Mutating a minibinder against an Acinetobacter baumannii protein

The target is the DUF2280 domain-containing protein from Acinetobacter baumannii.

Target sequence: MATLKEPVKIFIVQSLACRDTPQEVAELVKQEFGVDIDRVQVATYDPTKVAGKNLSKKYVELFEKTRDEFDKGLIDIPIANKYYRLKQYQKQ

Starting minibinder sequence: MTYKQFKKIRREAFKAAAEQFQDLIERASEESDPSSGEITEEEREMIEKNFAAFMSELRRRKAAAESS

Co-folded model of the target and the binder:
């Protein structure tokens, strides 16, 4: 198993907080850092899932902070916010 | 600005912030005490500075993209 550097772990946590799927995040990590990771390992960085229940508290807080800002639309542009609102509607 | 451009800028901002504060991130990890159950002062500083740097990079990159 690959040992992840801290900046990579932070990138994974924040990407999941912005509601990217574990598969999407695994692809992004390969693109951005050249690191091979699979979706199962990525899922351990999501504190809302059983796989991520033991995630270190600093990453949980980072996740929650990022998720709050994403859900408020504060880290979006107008067009990205529009897609987010449509996605929320469809999940009802 | 397109949705693809925005997502790229957001990812670049995430990466830039994490790399900018790599030493602080590493110190916060060394100071971690899982038995205490509380976030240390250094861990809290890391979270706040990384997030502030991310927001600053995101805004700067959005403004640059919209100016071109």
């Amino acid at each position: 198993m690959a040992t992840l550097k801290e900046p990579v772990k932070i990138f994974i946590v924040q990407s999941l907080a912005c509601r990217d799927t574990p598969q999407e995040v695994a692809e992004l990590v390969k693109q951005e850092f050249g690191v091979d990771i699979d979706r199962v390992q990525v899922a351990t960085y999501d504190p809302t899932k059983v796989a991520g229940k033991n995630l270190s508290k600093k990453y949980v807080e980072l996740f929650e902070k990022t998720r709050d800002e994403f859900d408020k639309g504060l880290i979006d542009i107008p067009i990205a916010n529009k897609y987010y609102r449509l996605k929320q509607y469809q999940k009802q | 600005m397109t949705y693809k451009q925005f997502k790229k800028i957001r990812r670049e901002a995430f990466k830039a912030a994490a790399e900018q504060f790599q030493d602080l991130i590493e110190r916060a990890s060394e100071e971690s005490d899982p038995s205490s159950g509380e976030i240390t002062e250094e861990e809290r500083e890391m979270i706040e500075k990384n997030f502030a740097a991310f927001m600053s990079e995101l805004r700067r990159r959005k403004a640059a993209a919209e100016s071109s």

The structures here are computed rather than measured, so read every effect on binding as a prediction.

Step 1 mutates the binder from S to G at position 36, I to P at position 39 and N to Q at position 50. With these mutations, the predicted association with the target deteriorates. In the starting design, the binder's loop residue I39 rests against target K57 and E61, its N50 grazes target I10, Q14 and L62, and its S36 has no lasting contact. The variant cannot be placed reliably on the target. Glycine and proline may disturb the loop, but their effects cannot be separated from that of Q50. The starting design remains the current lead.

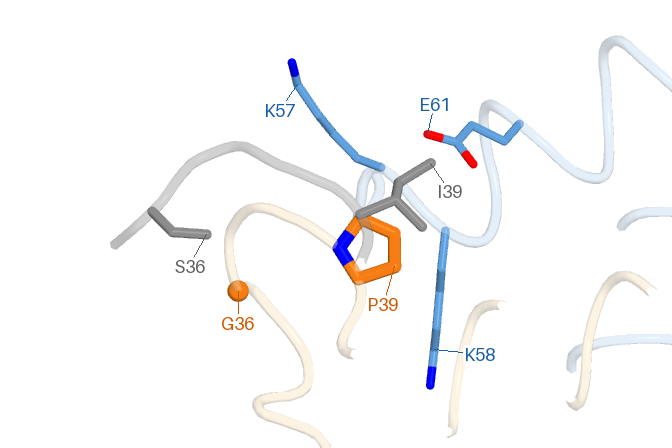
I to P at position 39 and S to G at position 36 with target K57, K58 and E61, showing old side chains in gray, new ones in orange and target residues in blue. These views use one predicted model apiece and draw its polar contacts as dashes; a bond that most other predictions lack is treated as absent in the text.

Step 2 is E to D at position 26, and the prediction is essentially no change in affinity. Binder E26, on the first helix, has no steady partner, and the shorter D26 only brushes target E6 and P7. Keeping the charge at such a peripheral site probably changes little. The mutation is not kept.

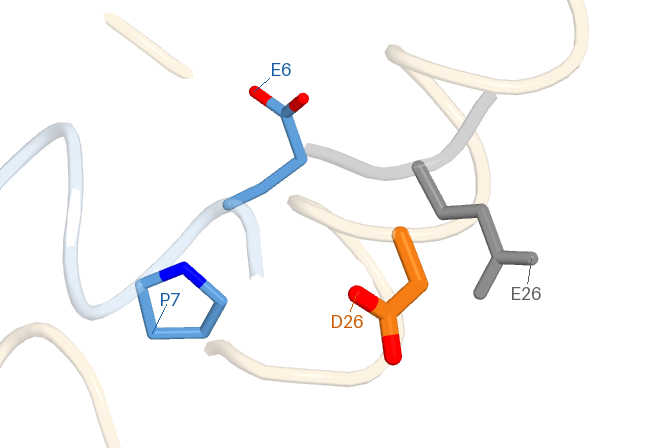
E to D at position 26, with target E6 and P7.

If you mutate N to D at position 50, as step 3 does, predicted binding goes down sharply. Binder N50, on the second helix, lightly meets target I10, Q14 and L62, while the D50 variant has no dependable placement. Aspartate is about the same size as asparagine, but it is charged and its side chain cannot donate a hydrogen bond. A charge beside two hydrophobic target residues is a likely cost. N50 stays.

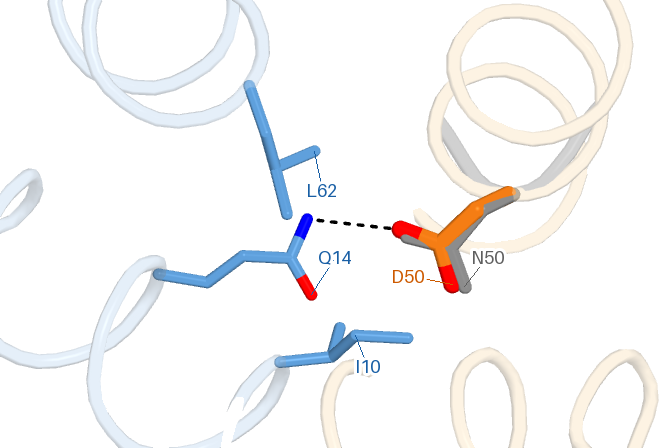
N to D at position 50, with target I10, Q14 and L62.

In step 4, with F to M at position 6, I to V at position 39 and L to E at position 58, the modeled association deteriorates badly. Binder F6 lies against target I75, D76, I77 and A80, and binder L58 also meets target I75. The variant's contacts are uncertain. Removing a ring and adding a charge plausibly spoils this largely nonpolar patch, although trimming binder I39 may contribute. All three mutations are discarded.

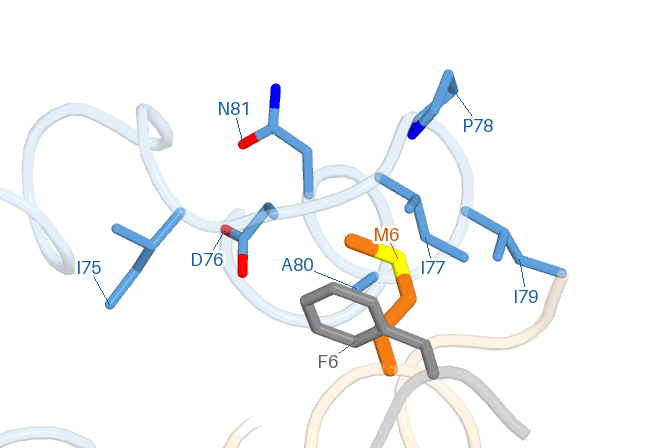
F to M at position 6, overlaid on the earlier design's pose, with target I75, D76, I77 and A80.

Step 5 combines F to I at position 14, R to Q at position 44 and F to V at position 51, for a predicted gain in affinity. Binder I14 keeps the old ring's contacts with target F11 and Q14 and exchanges target C18 for S15. Binder Q44 hydrogen bonds to target E61 in place of a salt bridge, and binder V51 still reaches target K65, T66 and E69.

Elsewhere, binder F6 and R10 pick up target F70, and binder K15 picks up target F11, while some contacts disappear, including binder F54 with target I75. Smaller side chains may let the helices settle differently, but no single mutation can take the credit. This variant becomes the current lead.

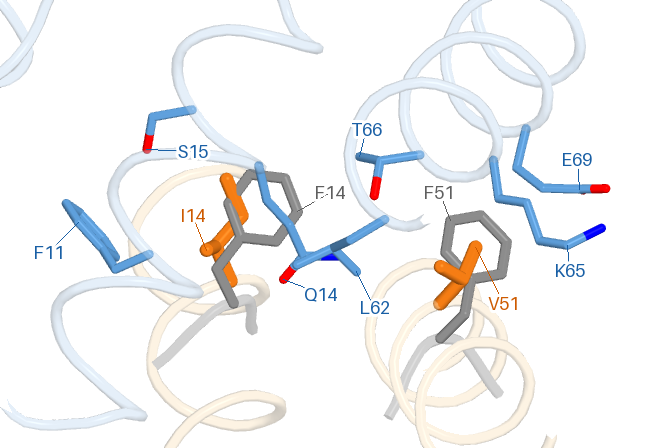
F to V at position 51 and F to I at position 14, with target F11, Q14, S15, K65, T66 and E69.

If you mutate R to H at position 11, in step 6, predicted binding stays put. Binder R11 lies along target F11 and L28 and forms a salt bridge with target E32. Histidine keeps the contact with target L28 and hydrogen bonds to target D20 instead, while binder F6 loses target A80. One polar interaction appears to stand in for another. The current lead keeps R11.

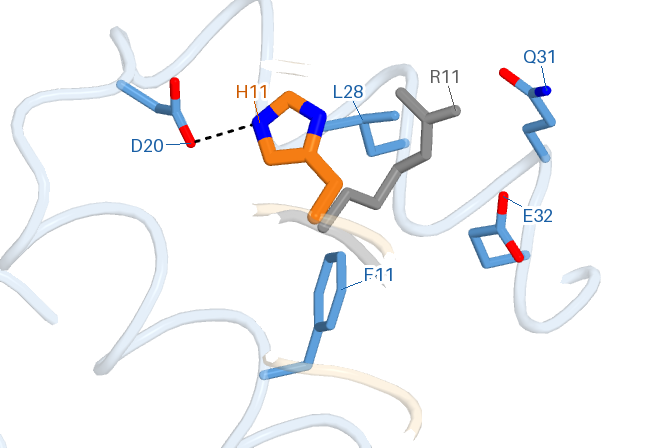
R to H at position 11, with target F11, D20, L28 and E32.

With R to M at position 10, I to V at position 25 and E to Y at position 26, in step 7, the computed association deteriorates. Binder R10 hydrogen bonds to the backbone of target C18 and forms a salt bridge with target D20. Methionine preserves the packing against target C18 and F70 but makes neither polar link. Binder V25 adds target E6 and P7 to its contact with I10, and binder Y26 meets target P7.

The binder also shifts: its K7 and R11 pair with target D20, and its R11 loses the salt bridge to target E32. The missing arginine may be the cause, though it is not tested alone. The variant is dropped.

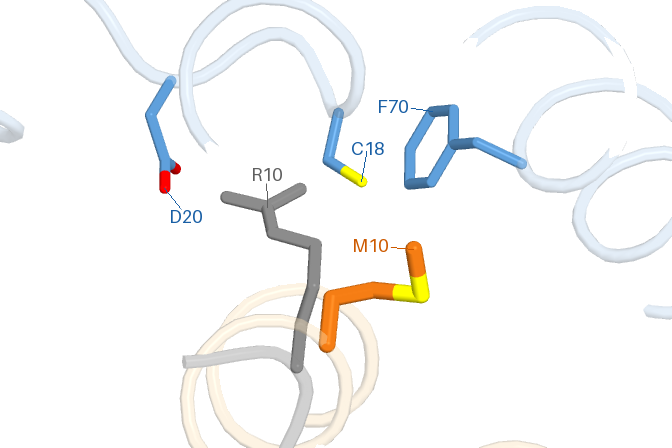
R to M at position 10, with target C18, D20 and F70.

Step 8 brings R to K at position 11, I to L at position 14 and Q to N at position 44, with no appreciable change in predicted affinity. Binder K11 keeps the salt bridge to target E32, and binder L14 covers the same target F11, Q14 and S15 as isoleucine. Binder N44 hydrogen bonds to target K65 rather than E61. Similar side chains seem to do similar work, and the current lead is unchanged.

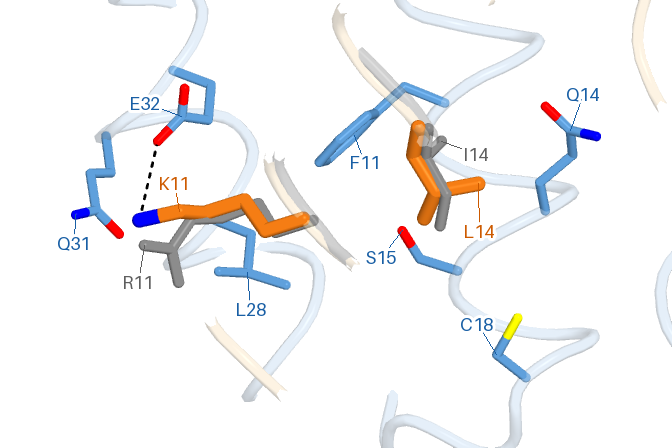
R to K at position 11 and I to L at position 14, with target F11, Q14, S15, L28 and E32.

If you mutate K to Y at position 15, A to K at position 18 and M to Y at position 55, as in step 9, predicted binding falls steeply. Binder K15 holds target E32 through a salt bridge and a backbone hydrogen bond, binder A18 faces target P7 and I10, and binder M55 meets target E69 and F70. The variant yields no trustworthy complex. Losing the salt bridge or putting lysine against a nonpolar surface could explain this, as could the tyrosine at position 55. None is kept.

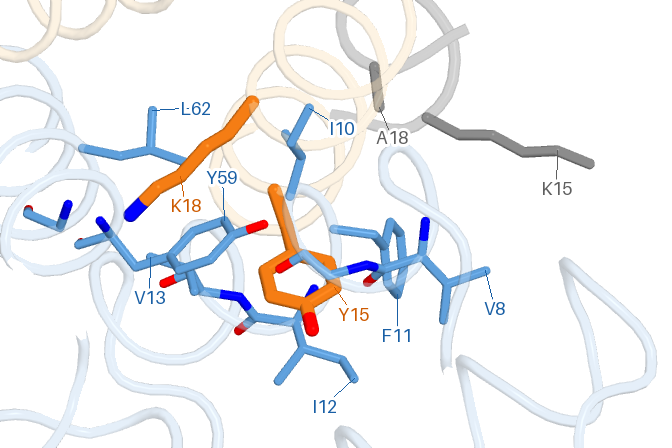
K to Y at position 15 and A to K at position 18, overlaid on the earlier design's pose, with target residues including I10 and F11.

In step 10, with F to V at position 6, I to W at position 39 and F to V at position 54, the predicted association deteriorates severely. In the current lead, F6 contacts target F70, L74, I77 and A80, F54 contacts target C18, T66 and F70, and I39 fits against target K57, K58 and E61. Where the variant sits is unclear. The valines may leave gaps, and tryptophan may crowd the loop. The current lead stands.

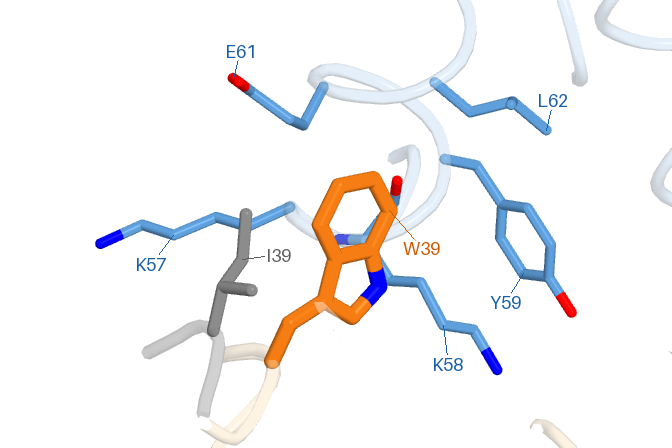
I to W at position 39, overlaid on the earlier design's pose, with target K57, K58 and E61.

Step 11 joins R to M at position 10, I to L at position 47 and E to K at position 48, for a large predicted loss in affinity. Binder M10 again lacks the polar links to target C18 and D20. Binder I47 spans target K58, E61 and L62, whereas leucine reaches only L62, and binder K48 gives up a faint contact with target K65. The binder shifts as in step 7, which strengthens the suspicion that its R10 sets the pose. Thinner packing at position 47 may add to the loss. The variant is set aside.

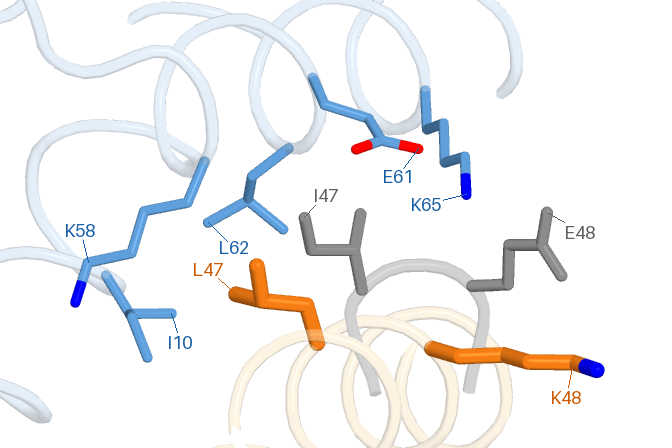
I to L at position 47 and E to K at position 48, with target K58, E61, L62 and K65.

If you mutate A to L at position 18, in step 12, predicted binding goes up. Binder A18 touches target P7 and I10, and leucine keeps both while extending to target F11. Binder K15 loses its hydrogen bond to the backbone of target E32 and its contact with target F33, so fuller coverage of the hydrophobic patch apparently outweighs those losses. Here the gain belongs to one mutation, and L18 joins the current lead.

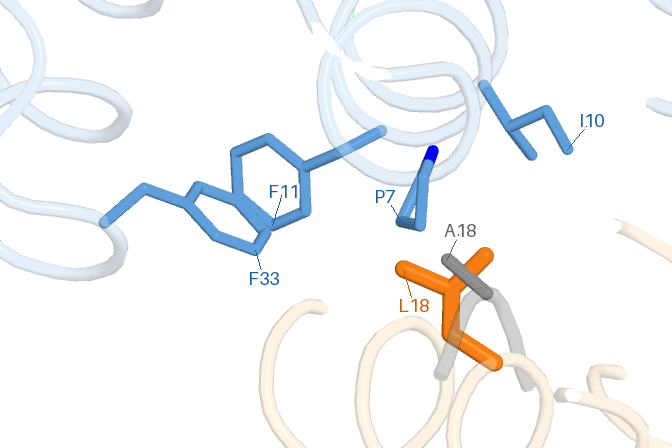
A to L at position 18, with target P7, I10, F11 and F33.

With S to E at position 29, M to F at position 55 and K to V at position 62, in step 13, the modeled association improves. Binder F55 keeps methionine's contacts with target E69 and F70 and adds T66, while binder V51 withdraws from target T66 and E69. Binder V62 meets target I77 as lysine did, but without a charge, and binder L58 now joins it. Binder E29 sits close to the like charge of target E6, which should be unfavorable, so it may simply be carried along by better nonpolar packing. All three mutations enter the current lead.

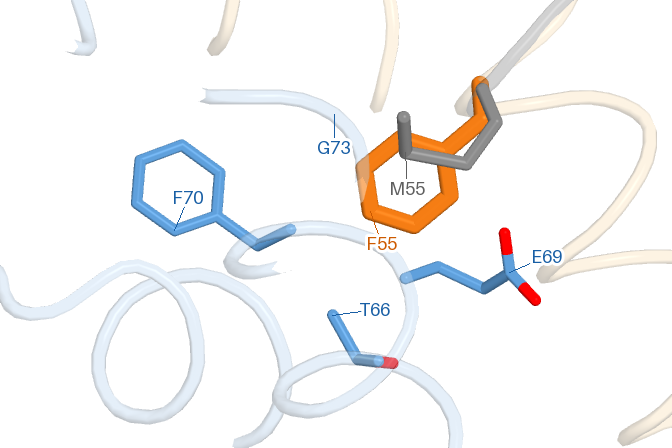
M to F at position 55, with target T66, E69, F70 and G73.

Step 14 makes E to R at position 19, E to I at position 29 and F to M at position 55, and the computed result is a large loss in affinity. Binder E19 has no stable contact, binder E29 neighbors target E6, and binder F55 covers target T66, E69 and F70. No reliable arrangement emerges for the variant. Removing the ring may matter, but the contacts do not explain so large a drop. The mutations are rejected.

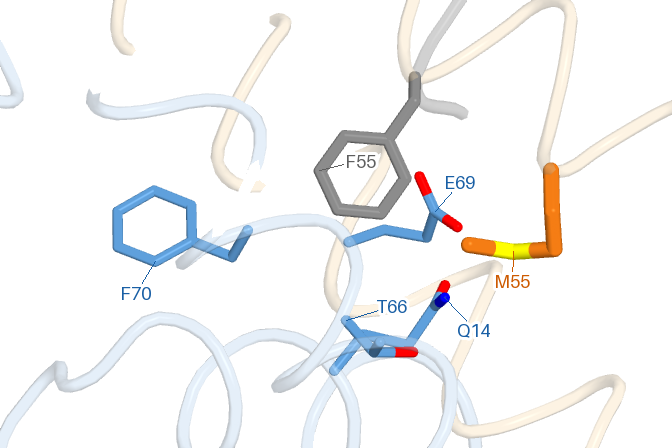
F to M at position 55, overlaid on the earlier design's pose, with target Q14, T66, E69 and F70.

If you mutate E to N at position 31, in step 15, predicted binding stays about where it is. Neither side chain makes lasting contact with the target, which probably explains the indifference. The binder keeps E31.

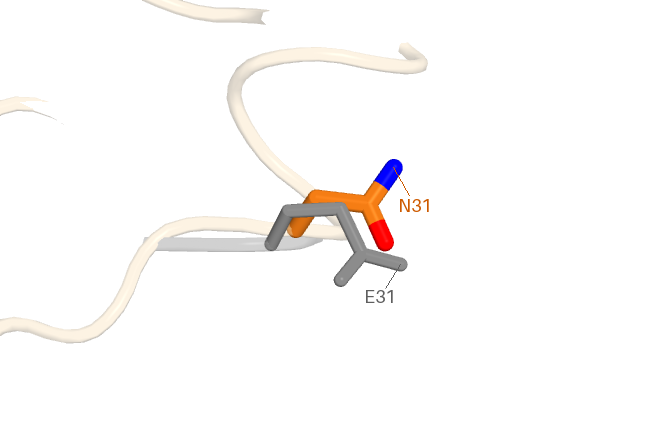
E to N at position 31, with no target residue near enough to draw.

With E to N at position 48, in step 16, the predicted association seems to hold. Both side chains only skim target K65. The backbone of binder G37 gains a hydrogen bond to target K57, without evident benefit, and the mutation is not carried forward.

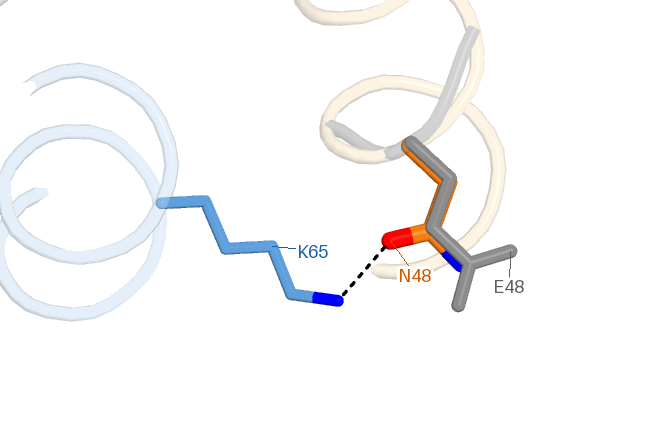
E to N at position 48, with target K65.

Step 17 combines I to M at position 14, V to F at position 51 and F to M at position 55, for a predicted loss in affinity. Binder M14 adds target S15 to F11 and Q14, and binder F51 extends from target K65 to T66 and E69. Binder M55, however, keeps only target E69, losing T66 and F70.

Binder N50 also loses a hydrogen bond to target Q14, and binder F54 and L58 part from target T66 and I77, respectively. A ring may seat the second helix better from position 55 than from 51, though the mutation at position 14 clouds the comparison. The variant is not kept.

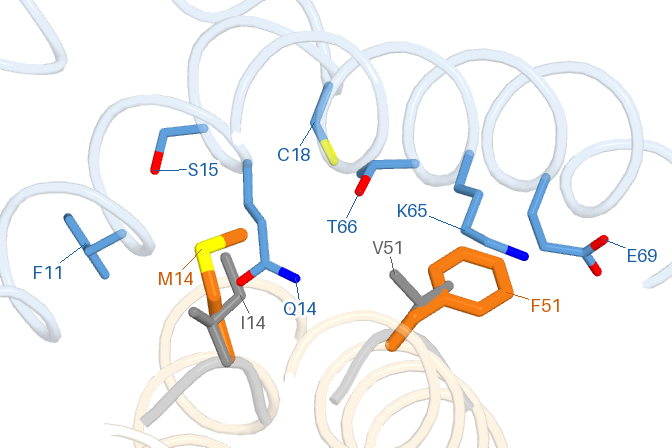
V to F at position 51 and I to M at position 14, with target F11, Q14, S15, K65, T66 and E69.

The best design overall is the one from step 13, which is predicted to bind far better than the start and has a confidently modeled interface. It carries I14, Q44 and V51 from step 5, L18 from step 12, and E29, F55 and V62 from step 13.

Final sequence: MTYKQFKKIRREAIKAALEQFQDLIERAEEESDPSSGEITEEEQEMIEKNVAAFFSELRRRVAAAESS

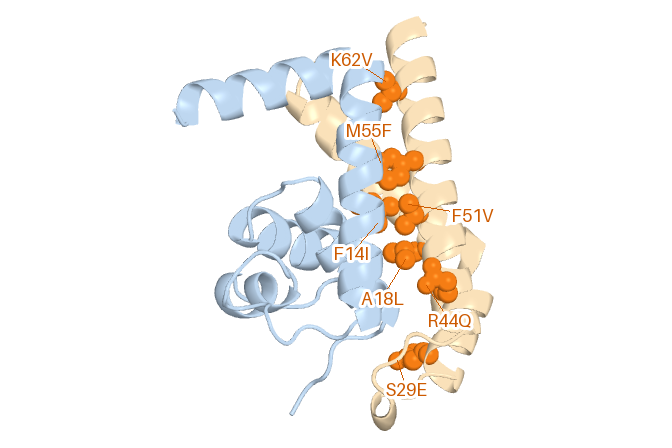
The whole final complex, with the target in pale blue, the binder in pale orange and the side chains that differ from the start as orange spheres.

On the binder's first helix, the predictions favor aliphatic side chains at positions 14 and 18, facing target P7, I10, F11 and Q14. Leucine at 18 is the only gain shown in isolation. They also favor keeping binder F6 against target F70, I77 and A80, binder R10 paired with target C18 and D20, and binder K15 beside target E32. Binder position 11 accepts arginine, lysine or histidine.

In the binder's loop and second helix, the predictions favor isoleucine at 39 and 47 along target K58 and E61, a neutral asparagine at 50 beside target Q14, and a small valine at 51. Phenylalanines at 54 and 55 cover the surface around target T66, and nonpolar residues at 58 and 62 meet target I77. Most of these preferences come from grouped mutations and remain inferences.

The clearest thing to avoid is aspartate at binder position 50. More tentatively, the predictions disfavor a charge at 18 or 58, methionine at 10, proline or tryptophan at 39, and removal of the rings at 6, 54 or 55. Mild polar substitutions at 26, 31 and 48 make little predicted difference.